Mutations of a minibinder against a Corynebacterium YCII-related protein

The binding site on this YCII-related domain-containing protein from Corynebacterium posed a problem of mixed chemistry. Acidic side chains lay alongside arginines, aromatic rings and small nonpolar residues, and any polar group that a binder buries there gives up contact with water.

Target sequence: MTNYFAVHYTYADGDQDIVRLRPAHREFLGSLKDQGKLVASGPYNDGHGSALILLQLGEHDGYHDAVELMDQDPFHQEGVLAGRRIRQWNPVINIFPSNS

Starting minibinder, 86 residues: QPLLSEEDFQRIFQALRRRFPRLPRRIIYRAFYRLYYNYRYRGEAIDVDDAFAVLADDPAFDANSPEERALYAELERLRRRYFRLR

In silico complex, binder last:
């Protein structure tokens, strides 16, 4: 069974450090995609500088495993996020290619 | 159960940035987050020396600078205030 996690980021829209670090952040997300750990990622379109990242991890991976994984994100490492919230999530109704 | 939420972490982190405006934000963030993470998710009150160890390979970090020593002292104060275990 797959354990899913919703990762909510907040950051200042137009923050020059966010803009500068975005390529490294996207490389990190690409690595998660290559490992099969990323369902989807993208910014919210409401102009408030926020994003959603959906993770899919193994059945033995808990909240702390999601935290440790996302701690590798350059946005986290450089301290440029205004907020981060990670919640385990159950996609009861979805179109995901695996286990849903 | 933790005394500090992730929201509390961010609030205190921003206060540290205001107090140490000349330090790179990642120096403050990584050290303070290390204390917070161990308390919040591992149930451990590590000391500030261990928190600073994560900065050992960062070229912006100079443990002997007045600014980093002042950060050390403030993190000790925060550790005693928020990250106590028995």
């Amino acid at each position: 069974m797959t354990n899913y996690f919703a990762v909510h980021y907040t950051y200042a829209d137009g923050d020059q450090d966010i803009v500068r670090l975005r390529p490294a952040h996207r490389e990190f997300l690409g690595s998660l995609k290559d490992q099969g750990k990323l369902v989807a990622s993208g910014p919210y379109n409401d102009g408030h500088g926020s994003a959603l990242i959906l993770l899919q991890l193994g059945e033995h991976d808990g909240y702390h495993d999601a935290v440790e994984l996302m701690d590798q994100d350059p946005f986290h490492q450089e301290g440029v996020l205004a907020g981060r919230r990670i919640r385990q999530w159950n996609p009861v109704i979805n179109i995901f290619p695996s286990n849903s | 159960q933790p005394l500090l939420s992730e929201e509390d972490f961010q609030r205190i982190f921003q206060a540290l940035r205001r107090r140490f405006p000349r330090l790179p934000r990642r120096i403050i963030y990584r050290a303070f987050y290390r204390l917070y993470y161990n308390y919040r998710y591992r149930g451990e009150a590590i000391d500030v020396d261990d928190a600073f160890a994560v900065l050992a390979d960062d070229p912006a970090f100079d443990a002997n600078s007045p600014e980093e020593r002042a950060l050390y002292a403030e993190l000790e104060r925060l550790r005693r205030r928020y990250f106590r275990l028995r």

All structures and effects on binding were computed predictions, not measurements.

Initially, the binder's first helix met the target through Glu6 and Gln10, and its second through Arg25, Arg26, Tyr29, Tyr33, Tyr37 and Tyr41. Each trial mutated the best binder so far, termed the current lead.

Trial 1. With methionine in place of Arg26, predicted binding was reduced. The arginine had lain against target Glu78 and formed a salt bridge with it. Methionine is long but uncharged, so losing that pairing may have mattered, although the variant could not be placed reliably on the target.

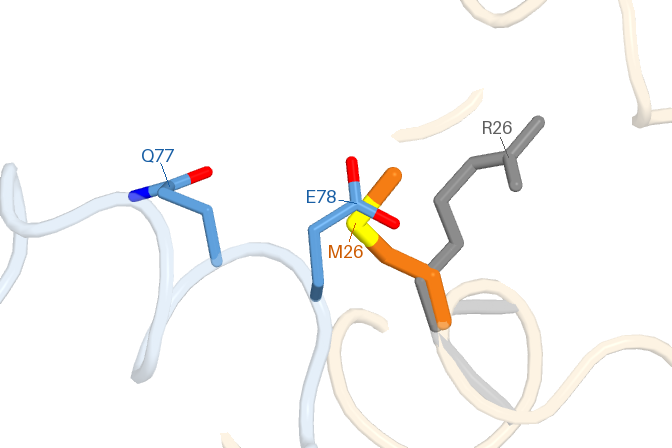
Methionine in place of Arg26, overlaid on the earlier pose near target Gln77 and Glu78, with the old side chain gray, the new one orange and target residues blue. Each close-up shows one of several predicted models, with close polar atoms joined by dashes; the discussion ignores those that don't recur across predictions.

Trial 2. The binder with asparagine in place of Arg26 was predicted to underperform the current lead. No dependable binding arrangement emerged. Short, neutral asparagine was probably a poor substitute for arginine beside target Glu78.

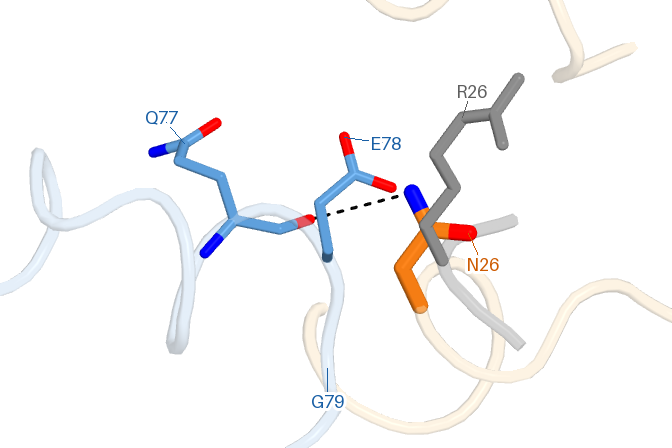
Asparagine in place of Arg26, near target Gln77, Glu78 and Gly79.

Trial 3. When tyrosine was introduced in place of Arg25, modelled binding weakened. The arginine had formed salt bridges with target Asp15 and Asp17 and rested against Val80. The variant's placement was uncertain, but a neutral ring presumably could not satisfy the acidic pair.

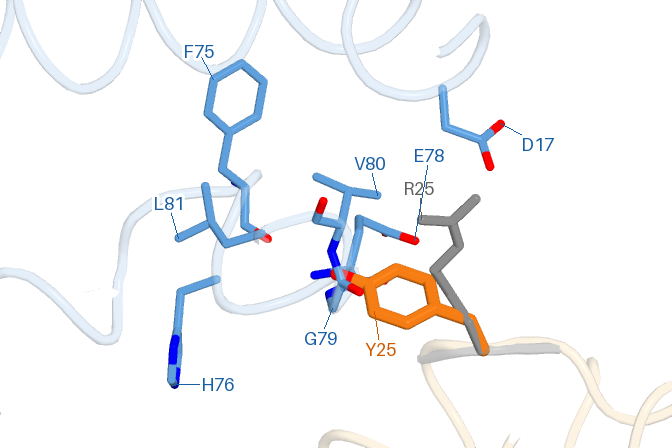
Tyrosine in place of Arg25, overlaid on the earlier pose near target Asp17, Gly79 and Val80.

Trial 4. With aspartate in place of Arg26, expected binding fell. The complex was too uncertain to assign contacts, though a carboxylate could plausibly repel target Glu78, the arginine's former partner. The starting design remained the current lead.

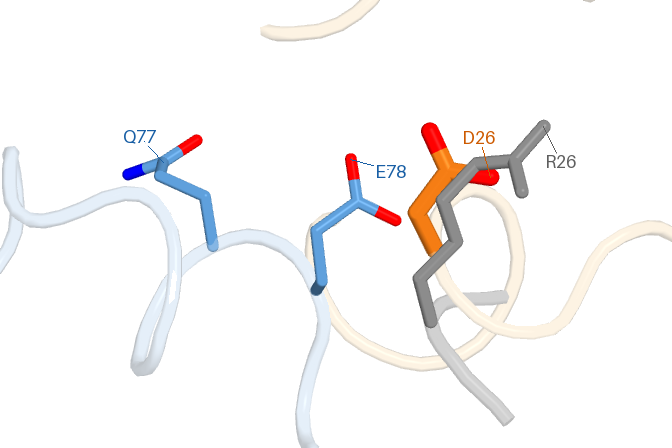
Aspartate in place of Arg26, near target Gln77 and Glu78.

Trial 5. The binder with aspartate in place of Glu7 and phenylalanine in place of Tyr29 was predicted to outbind the current lead. In the first helix, Asp7 formed a salt bridge with target Arg85, whereas Glu7 had lacked a stable contact. Phe29 kept the ring against target His76 and Gly79 but lost the hydrogen bond to His76. This trial could not separate the two mutations, and both were carried forward.

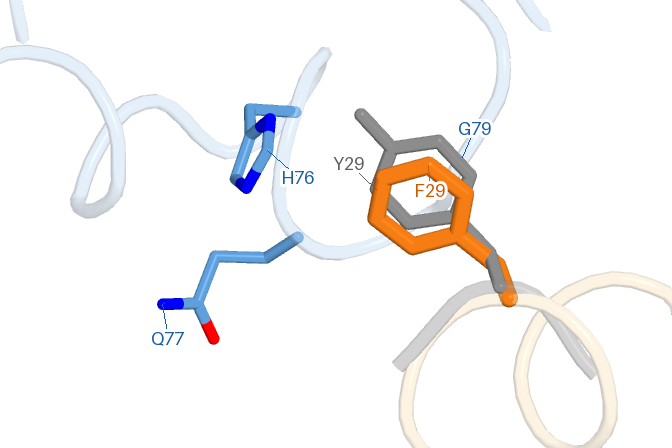
Phenylalanine in place of Tyr29, near target His76, Gln77 and Gly79.

Trial 6. When lysine was introduced in place of Tyr37, computed binding improved. The tyrosine had touched target Val67 and hydrogen-bonded to Glu68. Lysine formed salt bridges with target Glu68 and Asp71, suggesting that positive charge better suited this acidic helix. Binder Arg42 also paired with target Glu68, while binder Gln10 lost contact with target Gly83 and binder Tyr41 lost its hydrogen bond to target Tyr63. Lys37 was retained.

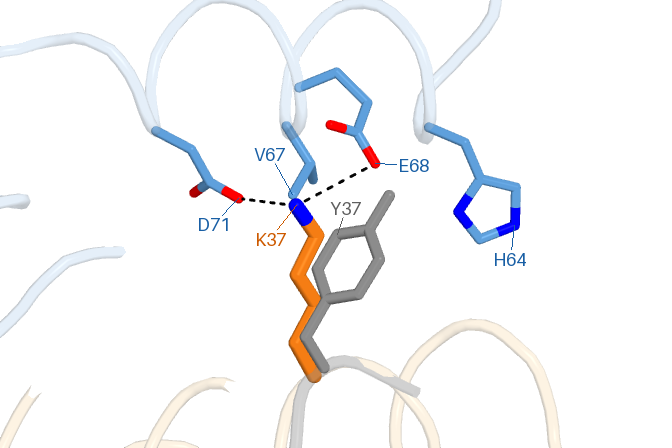
Lysine in place of Tyr37, near target Val67, Glu68 and Asp71.

Trial 7. With tyrosine back in place of Phe29, predicted binding was greatly reduced. The ring still lay against target His76 and Gly79, and the hydrogen bond to His76 returned. Binder Gln10 regained target Gly83, and binder Tyr41 regained its hydrogen bond to target Tyr63 and contacted His64. These gains did not explain the result; partly burying the hydroxyl may have cost more than its bond repaid. The reversal supported Phe29 independently of Asp7.

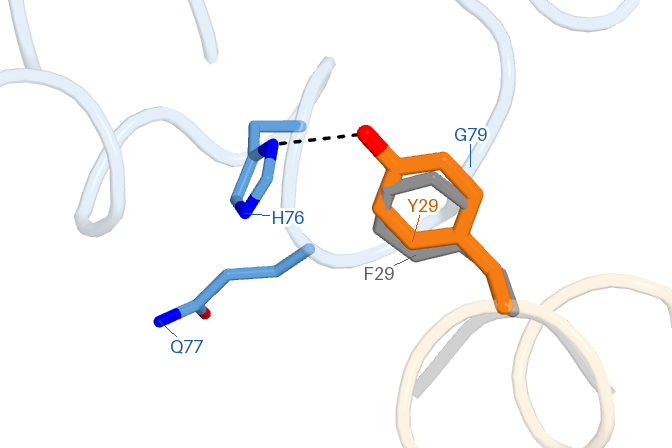
Tyrosine in place of Phe29, near target His76, Gln77 and Gly79.

Trial 8. The binder with threonine in place of Tyr33 was predicted to fall far short of the current lead. Tyrosine had rested against target Asp71 and His76 and hydrogen-bonded to Asp71 and Arg84. The variant had no reliable placement, and threonine was probably too short to deliver its hydroxyl to those partners.

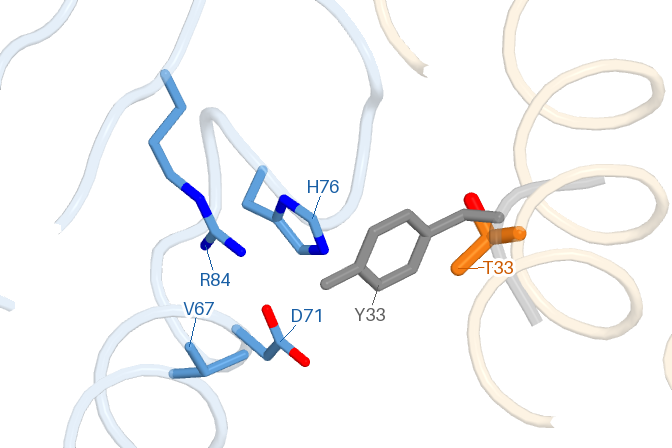
Threonine in place of Tyr33, near target Asp71, His76 and Arg84.

Trial 9. When histidine was introduced in place of Arg26, modelled binding was essentially unchanged. In this lead, Arg26 touched target Glu78 without a salt bridge, and histidine preserved that contact. Binder Arg30 gained a salt bridge to target Glu78 and a hydrogen bond to the Gln77 backbone, perhaps offsetting the lost charge. The mutation was not kept.

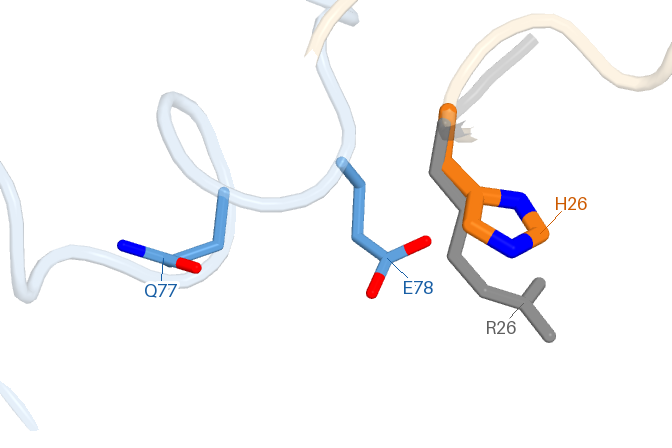
Histidine in place of Arg26, near target Gln77 and Glu78.

Trial 10. With lysine in place of Glu6, expected binding declined. Glutamate had only grazed target Tyr63, Arg84 and Arg85, and lysine grazed the first two. Binder Gln10 lost contact with target Ala82, while binder Tyr41 gained one with target His64. Positive charge near the target arginines was plausibly unfavorable.

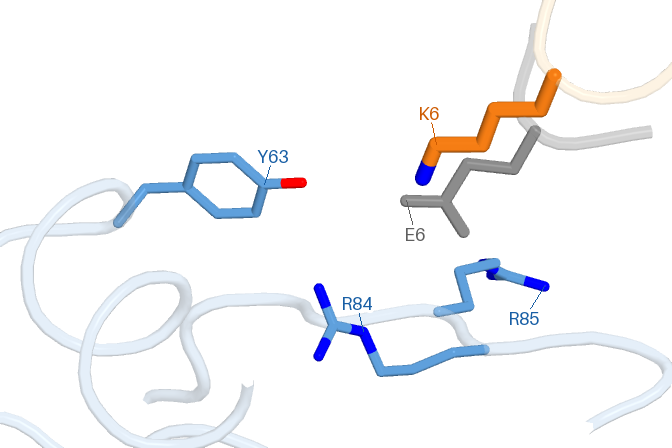
Lysine in place of Glu6, near target Tyr63, Arg84 and Arg85.

Trial 11. The binder with asparagine in place of Gln10 underperformed the current lead in the predictions. Glutamine had hydrogen-bonded to the backbone of target Leu81 and lain against Ala82. The shorter amide bonded to the Ala82 backbone instead and lost the packing, suggesting that reach mattered.

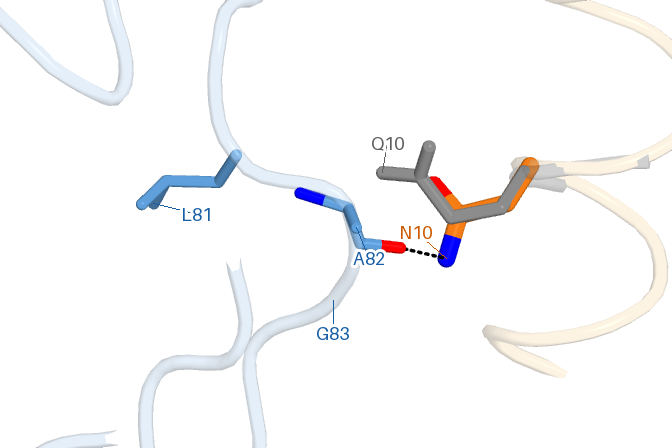
Asparagine in place of Gln10, near target Leu81, Ala82 and Gly83.

Trial 12. When lysine in place of Arg26 and tyrosine in place of Phe29 were introduced together, computed binding weakened sharply. Lysine maintained contact with target Glu78, while tyrosine kept the ring contacts and added a hydrogen bond to target His76. Tyr29 alone had produced a large loss and could have accounted for this one, leaving the effect of Lys26 unresolved.

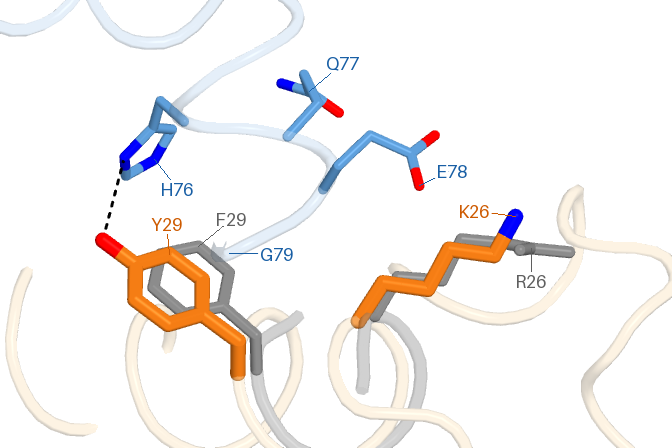
Lysine in place of Arg26 and tyrosine in place of Phe29, near target His76, Glu78 and Gly79.

Trial 13. With arginine in place of Ala73, predicted binding was maintained. Neither side chain engaged the target consistently from this position in the fourth helix, and the current lead stood.

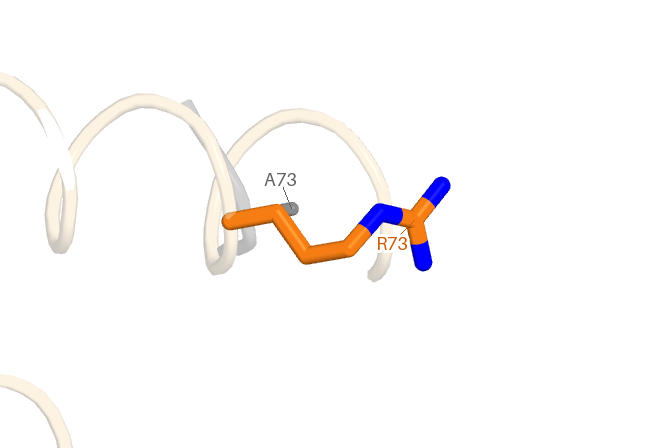
Arginine in place of Ala73, with no target residue close enough to be drawn.

Trial 14. The binder with serine in place of Arg25 was predicted to trail the current lead by a wide margin. Arginine had paired with target Asp15 and Asp17 and lain along Gly79 and Val80. Serine held no lasting contact, probably lacking both length and charge, although binder Gln10 gained contact with target Gly83.

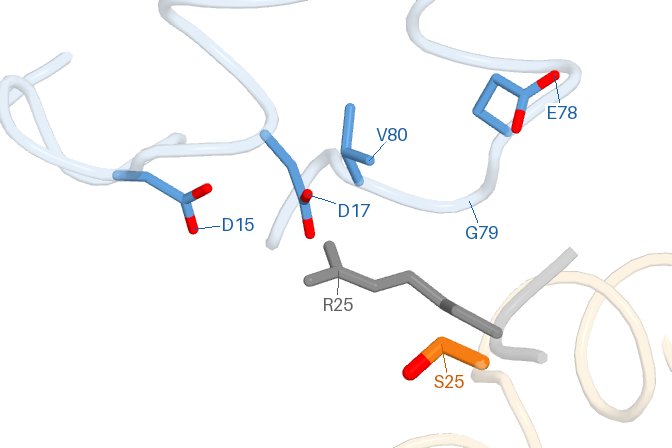
Serine in place of Arg25, near target Asp15, Asp17 and Val80.

Trial 15. When asparagine was introduced in place of Arg25, modelled binding dropped steeply. Asparagine merely brushed target Glu78 and Gly79, and the salt bridges disappeared. Together with the tyrosine and serine results, this pointed to a need for a long, positive side chain.

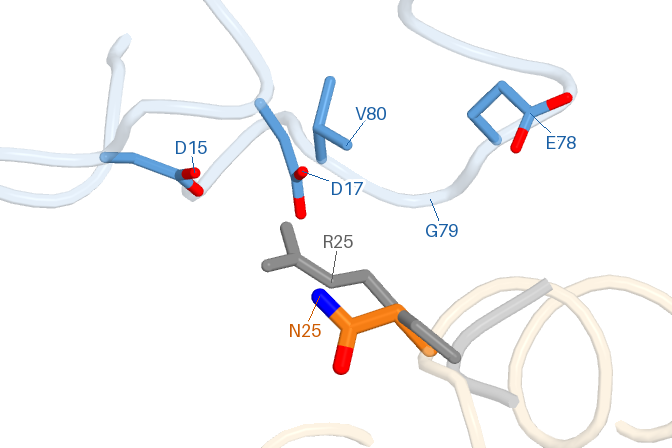
Asparagine in place of Arg25, near target Asp15, Asp17, Glu78 and Gly79.

Trial 16. With tyrosine in place of Gln10, predicted binding was enhanced. Glutamine's hydrogen bond to the target backbone was lost, but packing spread from target Ala82 to Leu81, Gly83 and Arg84. The small strand residues presumably left room for a flat ring. Binder Glu6 gained packing and a salt bridge with target Arg84, binder Arg30 hydrogen-bonded to the target Gln77 backbone, and binder Arg25 lost contact with target Gly79. Tyr10 was retained.

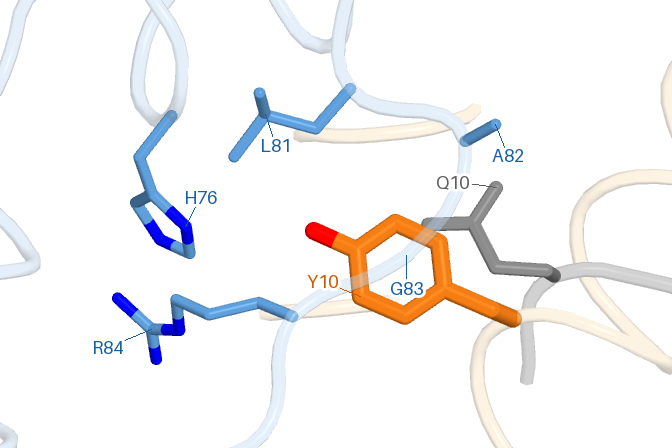
Tyrosine in place of Gln10, near target Leu81, Ala82, Gly83 and Arg84.

The best design combined Asp7, Tyr10, Phe29 and Lys37. Its interface was modelled with confidence, and its predicted binding far exceeded that of the starting design.

Final sequence: QPLLSEDDFYRIFQALRRRFPRLPRRIIFRAFYRLYKNYRYRGEAIDVDDAFAVLADDPAFDANSPEERALYAELERLRRRYFRLR

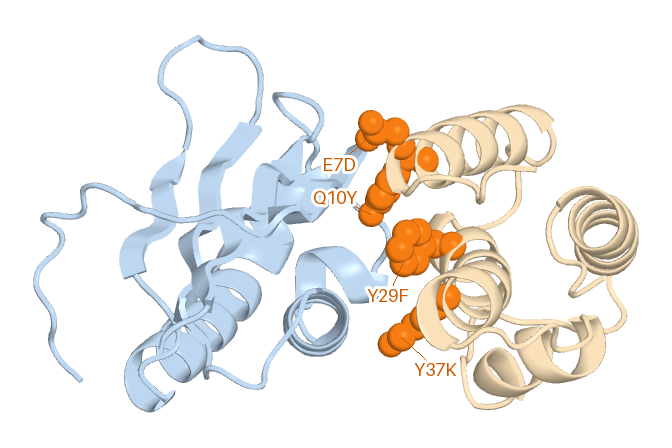
The final complex, with the target pale blue, the binder pale orange and side chains that differ from the start as orange spheres.

Overall, the predictions favored aromatic packing flanked by complementary charges. They preferred long, positive binder side chains at position 25, facing target Asp15 and Asp17, and at 37, facing target Glu68 and Asp71. The favored rings were tyrosine at 10 along the target strand, phenylalanine at 29 against target His76 and Gly79, and tyrosine at 33 reaching target Asp71 and Arg84. Binder Glu6 and Asp7 complemented target Arg84 and Arg85, although Asp7 was never tested alone, and position 26 accepted arginine or histidine beside target Glu78.

The predictions argued against neutral replacements at binder position 25, shorter side chains at 10 or 33, lysine at 6, and methionine, asparagine or aspartate at 26. They also disfavored a hydroxyl on the ring at 29, even though it formed a hydrogen bond.